Interviewer: The surface this minibinder covers, on a BlaI/MecI/CopY family transcriptional regulator from Actinomycetota, is a helix face and the arginine-rich strands and loop beside it.

The target sequence is: MAVKRPMGALEEEVMSYLWTTTAAATPAEVHQAVAPELAYTTILTILTRLWEKERLSRERSGRAHAYQPVRTEAEDRAGRMQITLADAGNRAAVLSSFVEALNADDVKLLRMLLRQGR

The starting binder, 76 residues long, is: MREQILQFAKEAAEQYGDNPDFQALYNAVKPFKNNADTMVDFAENLIAGTEDQPILVKYAKRILEMFKEVRAEDAQ

Modelled complex:
């Protein structure tokens, strides 16, 4: 029997799907595309939570809402990284640990970005 | 009143345990019970999206009305 998905993992699957779409998606569309094996009500709950967290906006589409991301994936993930760092008791220690965990390609990319003066 | 609604949703999930939408409804009431506006909107969308499940719709309509009462009380 499959282990129930953590709520946070399902939230990220929904976000990943919505970042791939070009139009806002209804709960029925998200349900079918992401997790048709789960209850419709579960998908509606996830969309409502993401909307309350301001990660999604929504518009009326007939009798239901259609949902779309507020930000691009890069913007959303960078913003969440910034929040994590801002909440840290020791920002320098967090950054040091993050840099130490980077693979060689990401170290190279980060060095390049920092040389651009940003 | 919010705790009574949560208990109602819990009892429905116990009675209709074969239907995963009832468990999910209970799981939705838990995080949202303190935001009556969100719960009213959620219940309305649930009713519209599950018209093929008349028993679930009946319970969703009851929860909708209960949260409308909570919303009215909160506005005083």
């Amino acid at each position: 029997m499959a282990v129930k998905r953590p709520m946070g993992a399902l939230e990220e699957e929904v976000m990943s799907y919505l970042w791939t779409t070009t139009a806002a998606a209804t709960p029925a569309e998200v349900h079918q595309a992401v997790a048709p094996e789960l209850a419709y009500t579960t998908i509606l709950t996830i969309l409502t939570r993401l909307w309350e967290k301001e990660r999604l906006s929504r518009e009326r589409s007939g009798r239901a809402h259609a949902y779309q991301p507020v930000r691009t994936e890069a913007e959303d993930r960078a913003g969440r990284m910034q929040i994590t760092l801002a909440d840290a008791g020791n920002r320098a220690a967090v950054l040091s640990s993050f840099v130490e965990a980077l693979n060689a390609d990401d170290v190279k990319l980060l060095r390049m970005l920092l040389r651009q003066g940003r | 009143m919010r705790e009574q609604i949560l208990q109602f949703a819990k009892e429905a999930a116990e009675q209709y345990g074969d239907n995963p939408d009832f468990q999910a409804l209970y799981n939705a009431v838990k995080p949202f019970k303190n935001n009556a506006d969100t719960m009213v909107d959620f219940a309305e969308n649930l009713i519209a999206g599950t018209e093929d499940q008349p028993i679930l719709v009946k319970y969703a309509k009851r929860i909708l009305e209960m949260f409308k009462e909570v919303r009215a009380e909160d506005a005083q």

How do they meet?

Designer: The binder's second and third helices lie against the target helix running from Y40 to E52, and the third also reaches target R58, R60 and H65. None of these binders has been made or assayed, so every structure and outcome is a prediction. Each mutant is built on and compared with the reference, the best design so far.

Interviewer: What does L to I at binder position 46 do? This leucine in the third helix rests against target Y40 and T41.

Designer: The mutant ranks lower. Isoleucine only grazes target Y40, T41 and L44. It is just as hydrophobic, but branches closer to the backbone, which probably keeps it from filling the same space.

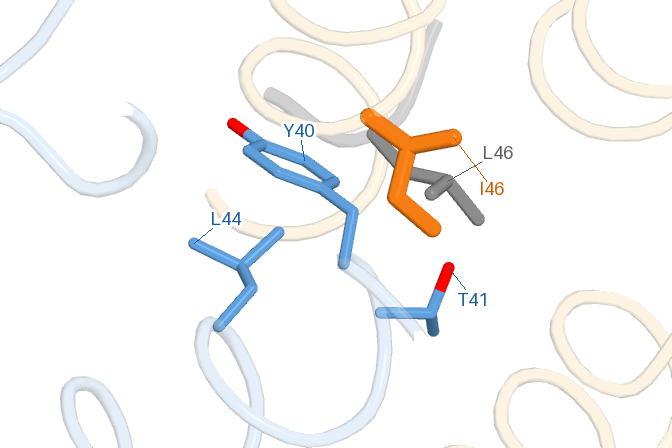
L to I at binder position 46, with the old side chain gray, the new one orange, and target Y40, T41 and L44 blue. Here and below, any dashes link polar atoms that lie close in one sampled model; only those that persist from model to model count as bonds in the text.

Interviewer: And L to F at position 46, beside the same tyrosine and threonine?

Designer: The predicted effect is strongly negative. No reliable bound arrangement emerges, so there are no contacts to interpret. Together with isoleucine, this suggests that the site depends on leucine's shape. L46 stays.

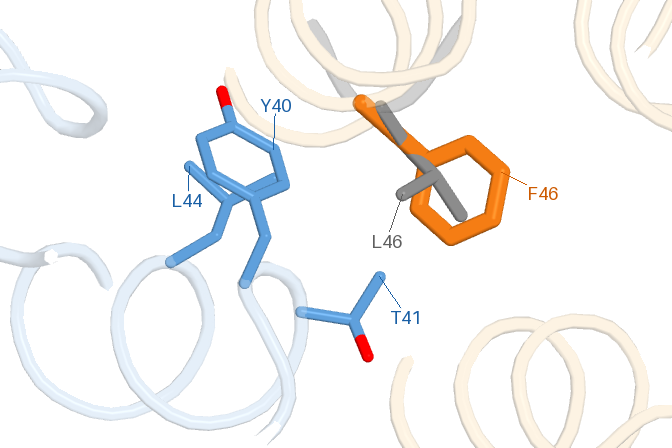
L to F at binder position 46, with target Y40, T41 and L44.

Interviewer: In the binder's second helix, L25 only brushes target T41. What about L to D at position 25?

Designer: It is expected to be a much weaker binder, and it cannot be placed on the target with confidence. The leucine may support the binder's own core, where burying a charge would be costly.

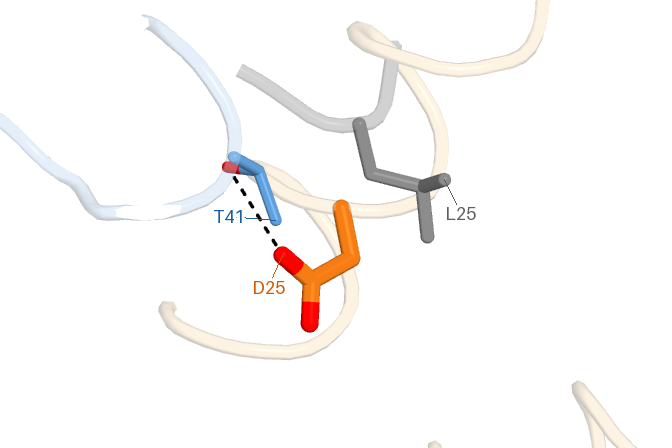
L to D at binder position 25, with target T41.

Interviewer: Binder N35, in a loop, hydrogen-bonds to target E52. How does N to I at position 35 fare?

Designer: It ranks far lower. The isoleucine side chain cannot make that bond and hardly meets E52. The lost bond may contribute, and the loop may also need a backbone shape that asparagine adopts more easily.

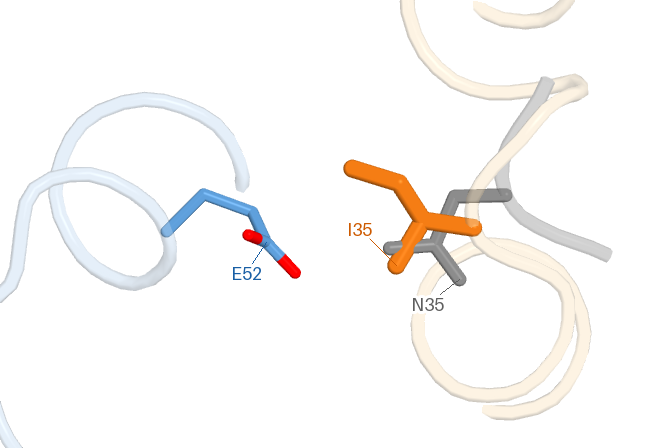
N to I at binder position 35, with target E52.

Interviewer: What about N to D at position 45? This asparagine in the third helix lies against target L44 and hydrogen-bonds to target H65.

Designer: The mutant ranks higher and becomes the reference. Aspartate keeps those contacts and adds a salt bridge to target R60, packing against A64 and H65, and a hydrogen bond to the H65 backbone. Its own backbone bonds to target Y40. Nearby, binder D41 gains a salt bridge to R60 and settles against target R58 and H65. A negative charge probably suits this basic patch.

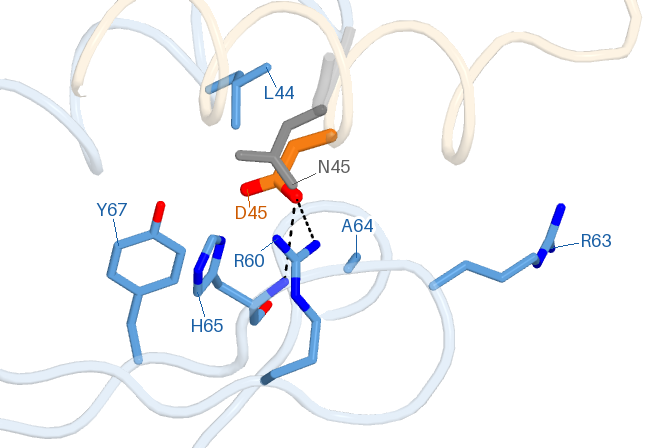
N to D at binder position 45, with target L44, R60, R63, A64, H65 and Y67.

Interviewer: Binder D21, in the second helix, touches target A39 and T41 and hydrogen-bonds to the threonine's side chain and backbone. What follows from D to N at position 21?

Designer: The ranking is about the same, so D21 stays. Asparagine loses A39 but preserves the packing and bonds with T41. Hydrogen bonding seems to matter more than charge here.

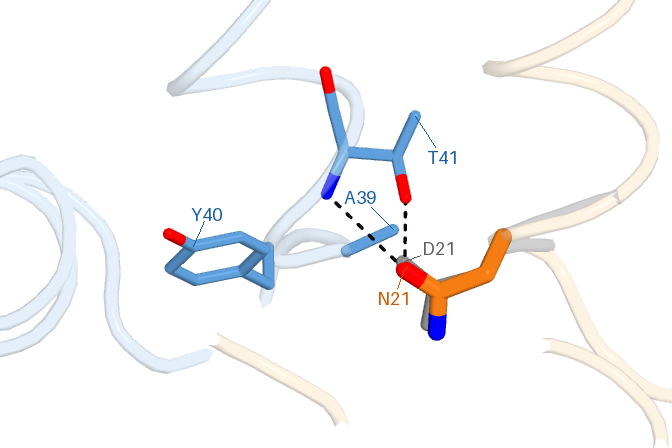
D to N at binder position 21, with target A39, Y40 and T41.

Interviewer: And D to E at position 45, where the aspartate engages target Y40, L44, R60, A64 and H65?

Designer: The predicted effect is neutral. Glutamate retains most of the contacts, giving up the R60 salt bridge and adding a hydrogen bond to target Y67, while binder D41 loses its packing against target R58. These changes may offset one another. Either acid appears to fit, and the reference keeps D45.

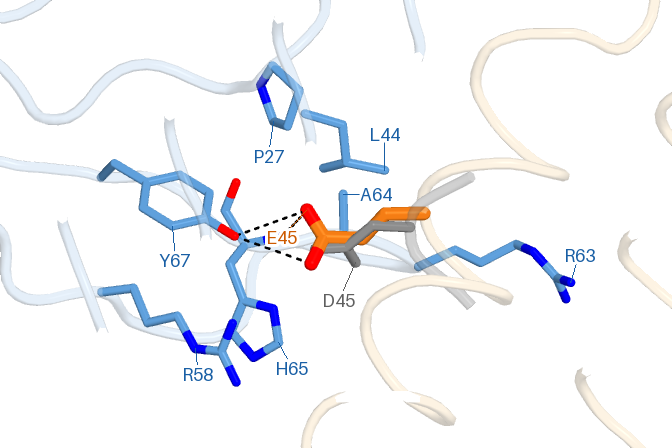
D to E at binder position 45, with target L44, R58, R63, A64, H65 and Y67.

Interviewer: Binder A28, in the second helix, sits against target T45. What happens with A to L at position 28?

Designer: This mutant ranks far lower. Leucine reaches target T45 and T48, but binder F32 loses both. Binder D21 also loses target A39, although binder T38 picks up target W51. The larger side chain probably crowds the phenylalanine out of its place.

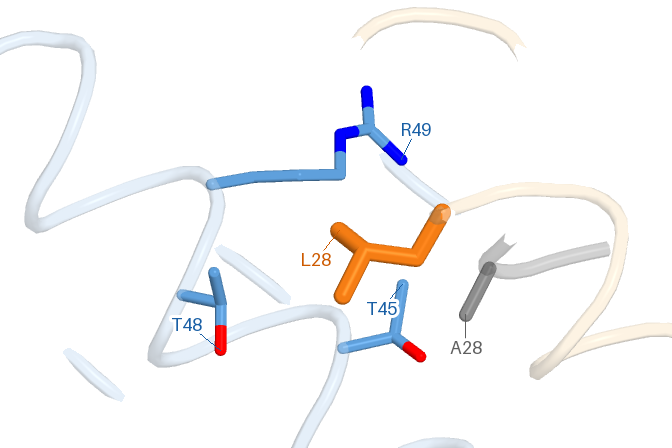
A to L at binder position 28, with target T45, T48 and R49.

Interviewer: What does E to R at position 44 do? This glutamate in the third helix forms a salt bridge with target R60.

Designer: Predicted binding is essentially unchanged. The arginine puts a positive charge near R60, and packing is lost between binder D41 and target R58, and between binder D45 and target H65. The contacts don't explain why that is tolerated. E44 remains.

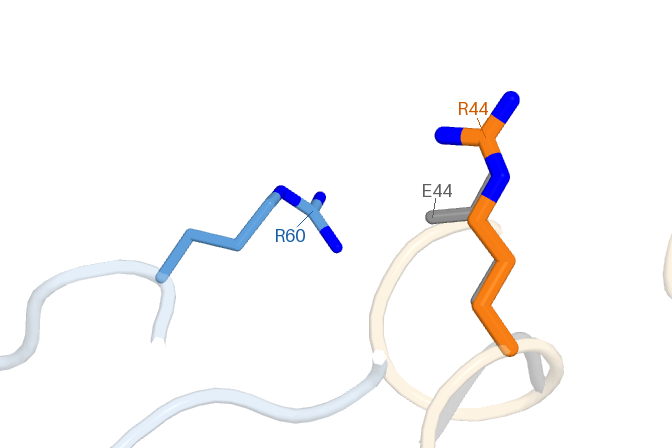
E to R at binder position 44, with target R60.

Interviewer: Binder G49, at the end of the third helix, has only a glancing contact with target Y40. What about G to M at position 49?

Designer: A much weaker binder is expected. Methionine does lie against Y40, but binder D41 loses its packing with target R58 and its salt bridge to R60, and binder D21 loses target A39. Making room for a side chain here may shift the binder.

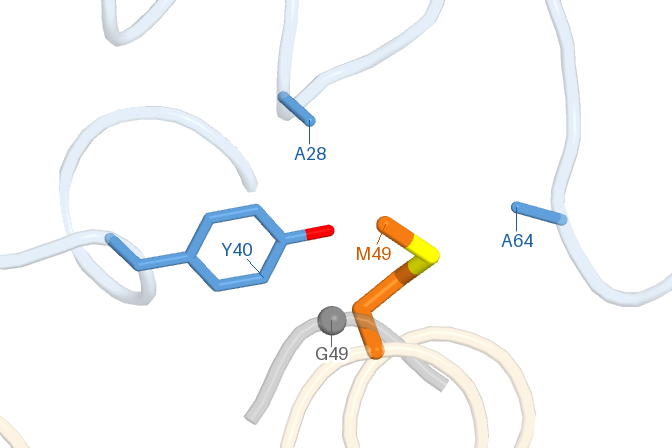
G to M at binder position 49, with target A28, Y40 and A64.

Interviewer: Binder P31, in the second helix, has no lasting contact with the target. How does P to E at position 31 turn out?

Designer: The predicted effect is positive, so the reference now carries E31 along with D45. The glutamate forms a salt bridge with target R49, while binder A28 loses contact with target T45. The charge pair is a likely reason, though removing a proline from a helix could also help.

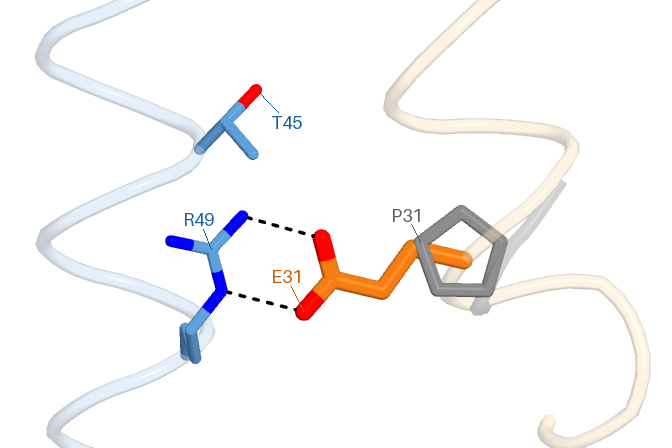
P to E at binder position 31, with target T45 and R49.

Interviewer: On that reference, what about G to I at position 49, the glycine that skims target Y40?

Designer: It ranks lower. Isoleucine contacts target Y40 and L44, and binder L46 also reaches L44. However, binder D45 loses the hydrogen bond from its backbone to Y40, as well as its bond to the backbone of target H65. As with methionine, local packing seems to come at the expense of polar contacts nearby.

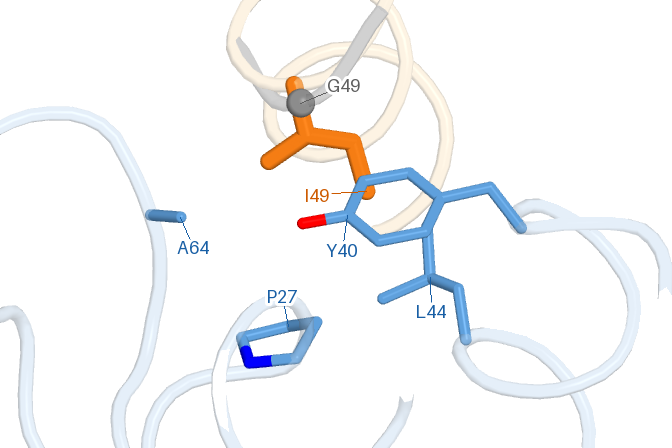
G to I at binder position 49, with target P27, Y40, L44 and A64.

Interviewer: Binder L56, in the fourth helix, scarcely reaches target T41. What does L to V at position 56 change?

Designer: The mutant ranks about level with the reference, which keeps L56. Valine has no persistent target contact, and binder E31 gains packing against target R49. The position is probably too peripheral for this shortening to matter.

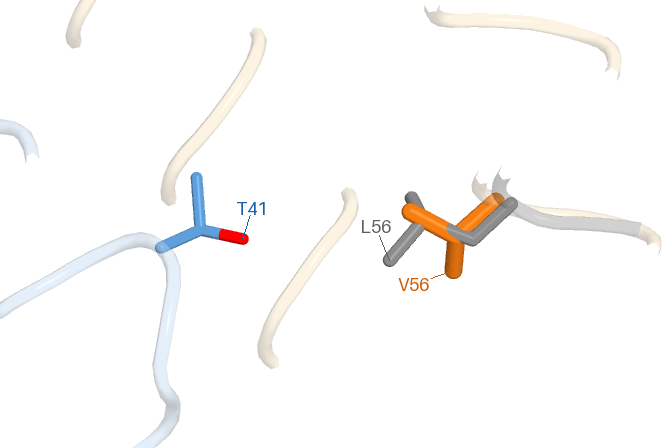
L to V at binder position 56, with target T41.

Interviewer: And E to L at position 51, a loop residue that forms a salt bridge with target R63?

Designer: It is expected to bind about as well, and E51 stays. Leucine gives up the bridge and just brushes R63. An exposed charge pair on a loop may be worth little, since water competes for both partners.

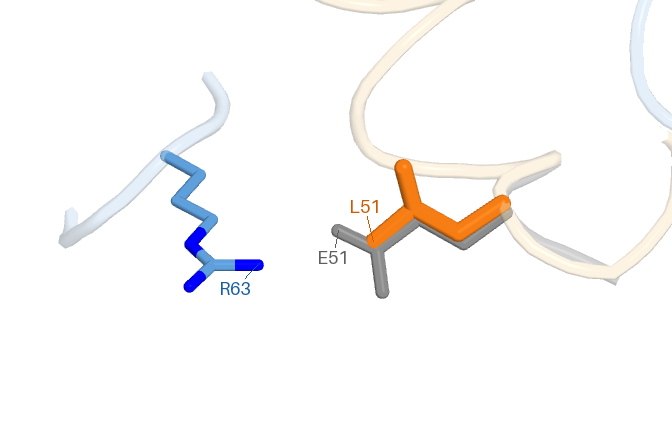
E to L at binder position 51, with target R63.

Interviewer: With binder E31 present, what does D to N at position 21 do? The aspartate still touches and hydrogen-bonds to target T41.

Designer: Again the predicted effect is neutral, and the mutation is not kept. Asparagine makes the same T41 contacts, which probably explains the tolerance. Elsewhere, E31 gains packing against target R49, and binder D45 loses its bond to the backbone of target H65.

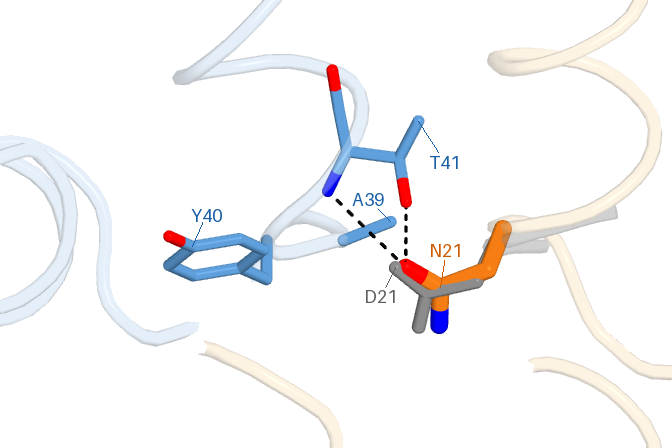
D to N at binder position 21, with target A39, Y40 and T41.

Interviewer: What if that same partner of target T41 grows longer, with D to E at position 21?

Designer: The ranking hardly moves, so D21 remains. Glutamate keeps the T41 hydrogen bonds, adds one to the backbone of target Y40, and lies against A39 and Y40. Meanwhile binder P20 loses A39 and binder L46 loses T41. All the residues tried here bond to T41, which may be what counts.

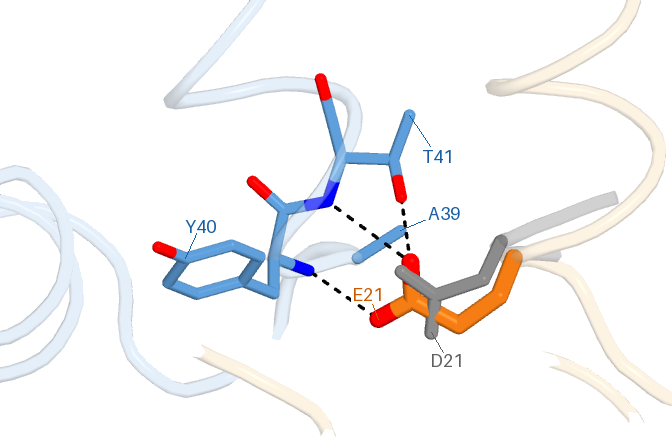
D to E at binder position 21, with target A39, Y40 and T41.

Interviewer: Binder T50, in the loop after the third helix, leans on target Y40. What about T to Y at position 50?

Designer: The predicted effect is negative. Tyrosine still meets Y40, and binder E31 gains packing against target R49, but binder D45 loses its backbone bond to Y40 and its contact with target A64. The bulky ring may nudge the third helix out of position.

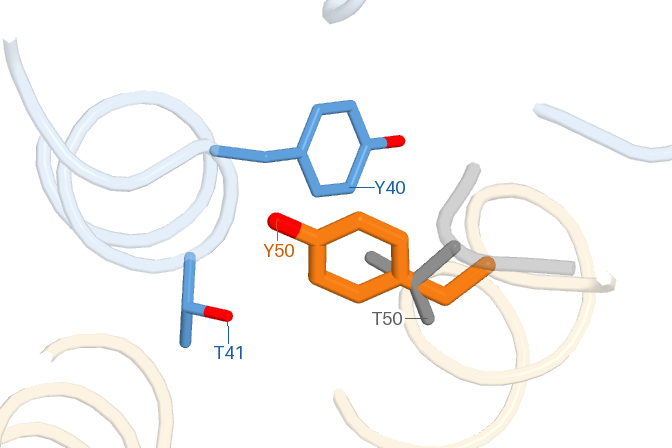
T to Y at binder position 50, with target Y40 and T41.

Interviewer: Which design comes out best overall?

Designer: The one combining N to D at position 45 with P to E at position 31. It ranks far higher than the start, and its interface is predicted with confidence.

Its sequence is: MREQILQFAKEAAEQYGDNPDFQALYNAVKEFKNNADTMVDFAEDLIAGTEDQPILVKYAKRILEMFKEVRAEDAQ

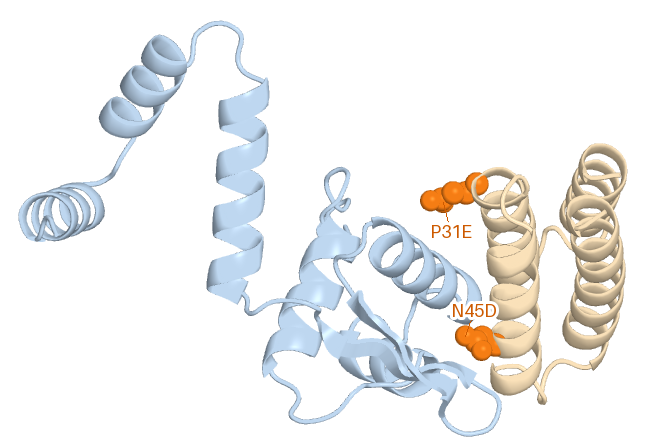
The whole final complex, with the target pale blue, the binder pale orange, and the changed side chains, binder E31 and D45, as orange spheres.

Interviewer: So what does this target want from a binder?

Designer: The predictions favor a hydrophobic center bordered by acids. Binder F32, F42 and L46 cover the target helix across Y40, T41, L44, T45 and T48, with leucine preferred at 46, although the phenylalanines are judged on contacts alone. An acid at binder position 45 suits the patch around target R60 and H65, alongside binder D41, and glutamate at 31 pairs with target R49. Binder position 21 accepts D, N or E, each hydrogen-bonding to target T41, while binder T38 bonds to target E52. The salt bridges from binder positions 44 and 51 appear dispensable individually.

The predictions also favor keeping binder L25 and N35, and avoiding bulk at binder positions 28, 49 and 50. Larger side chains there do touch the target, but the modelled interface loses contacts elsewhere.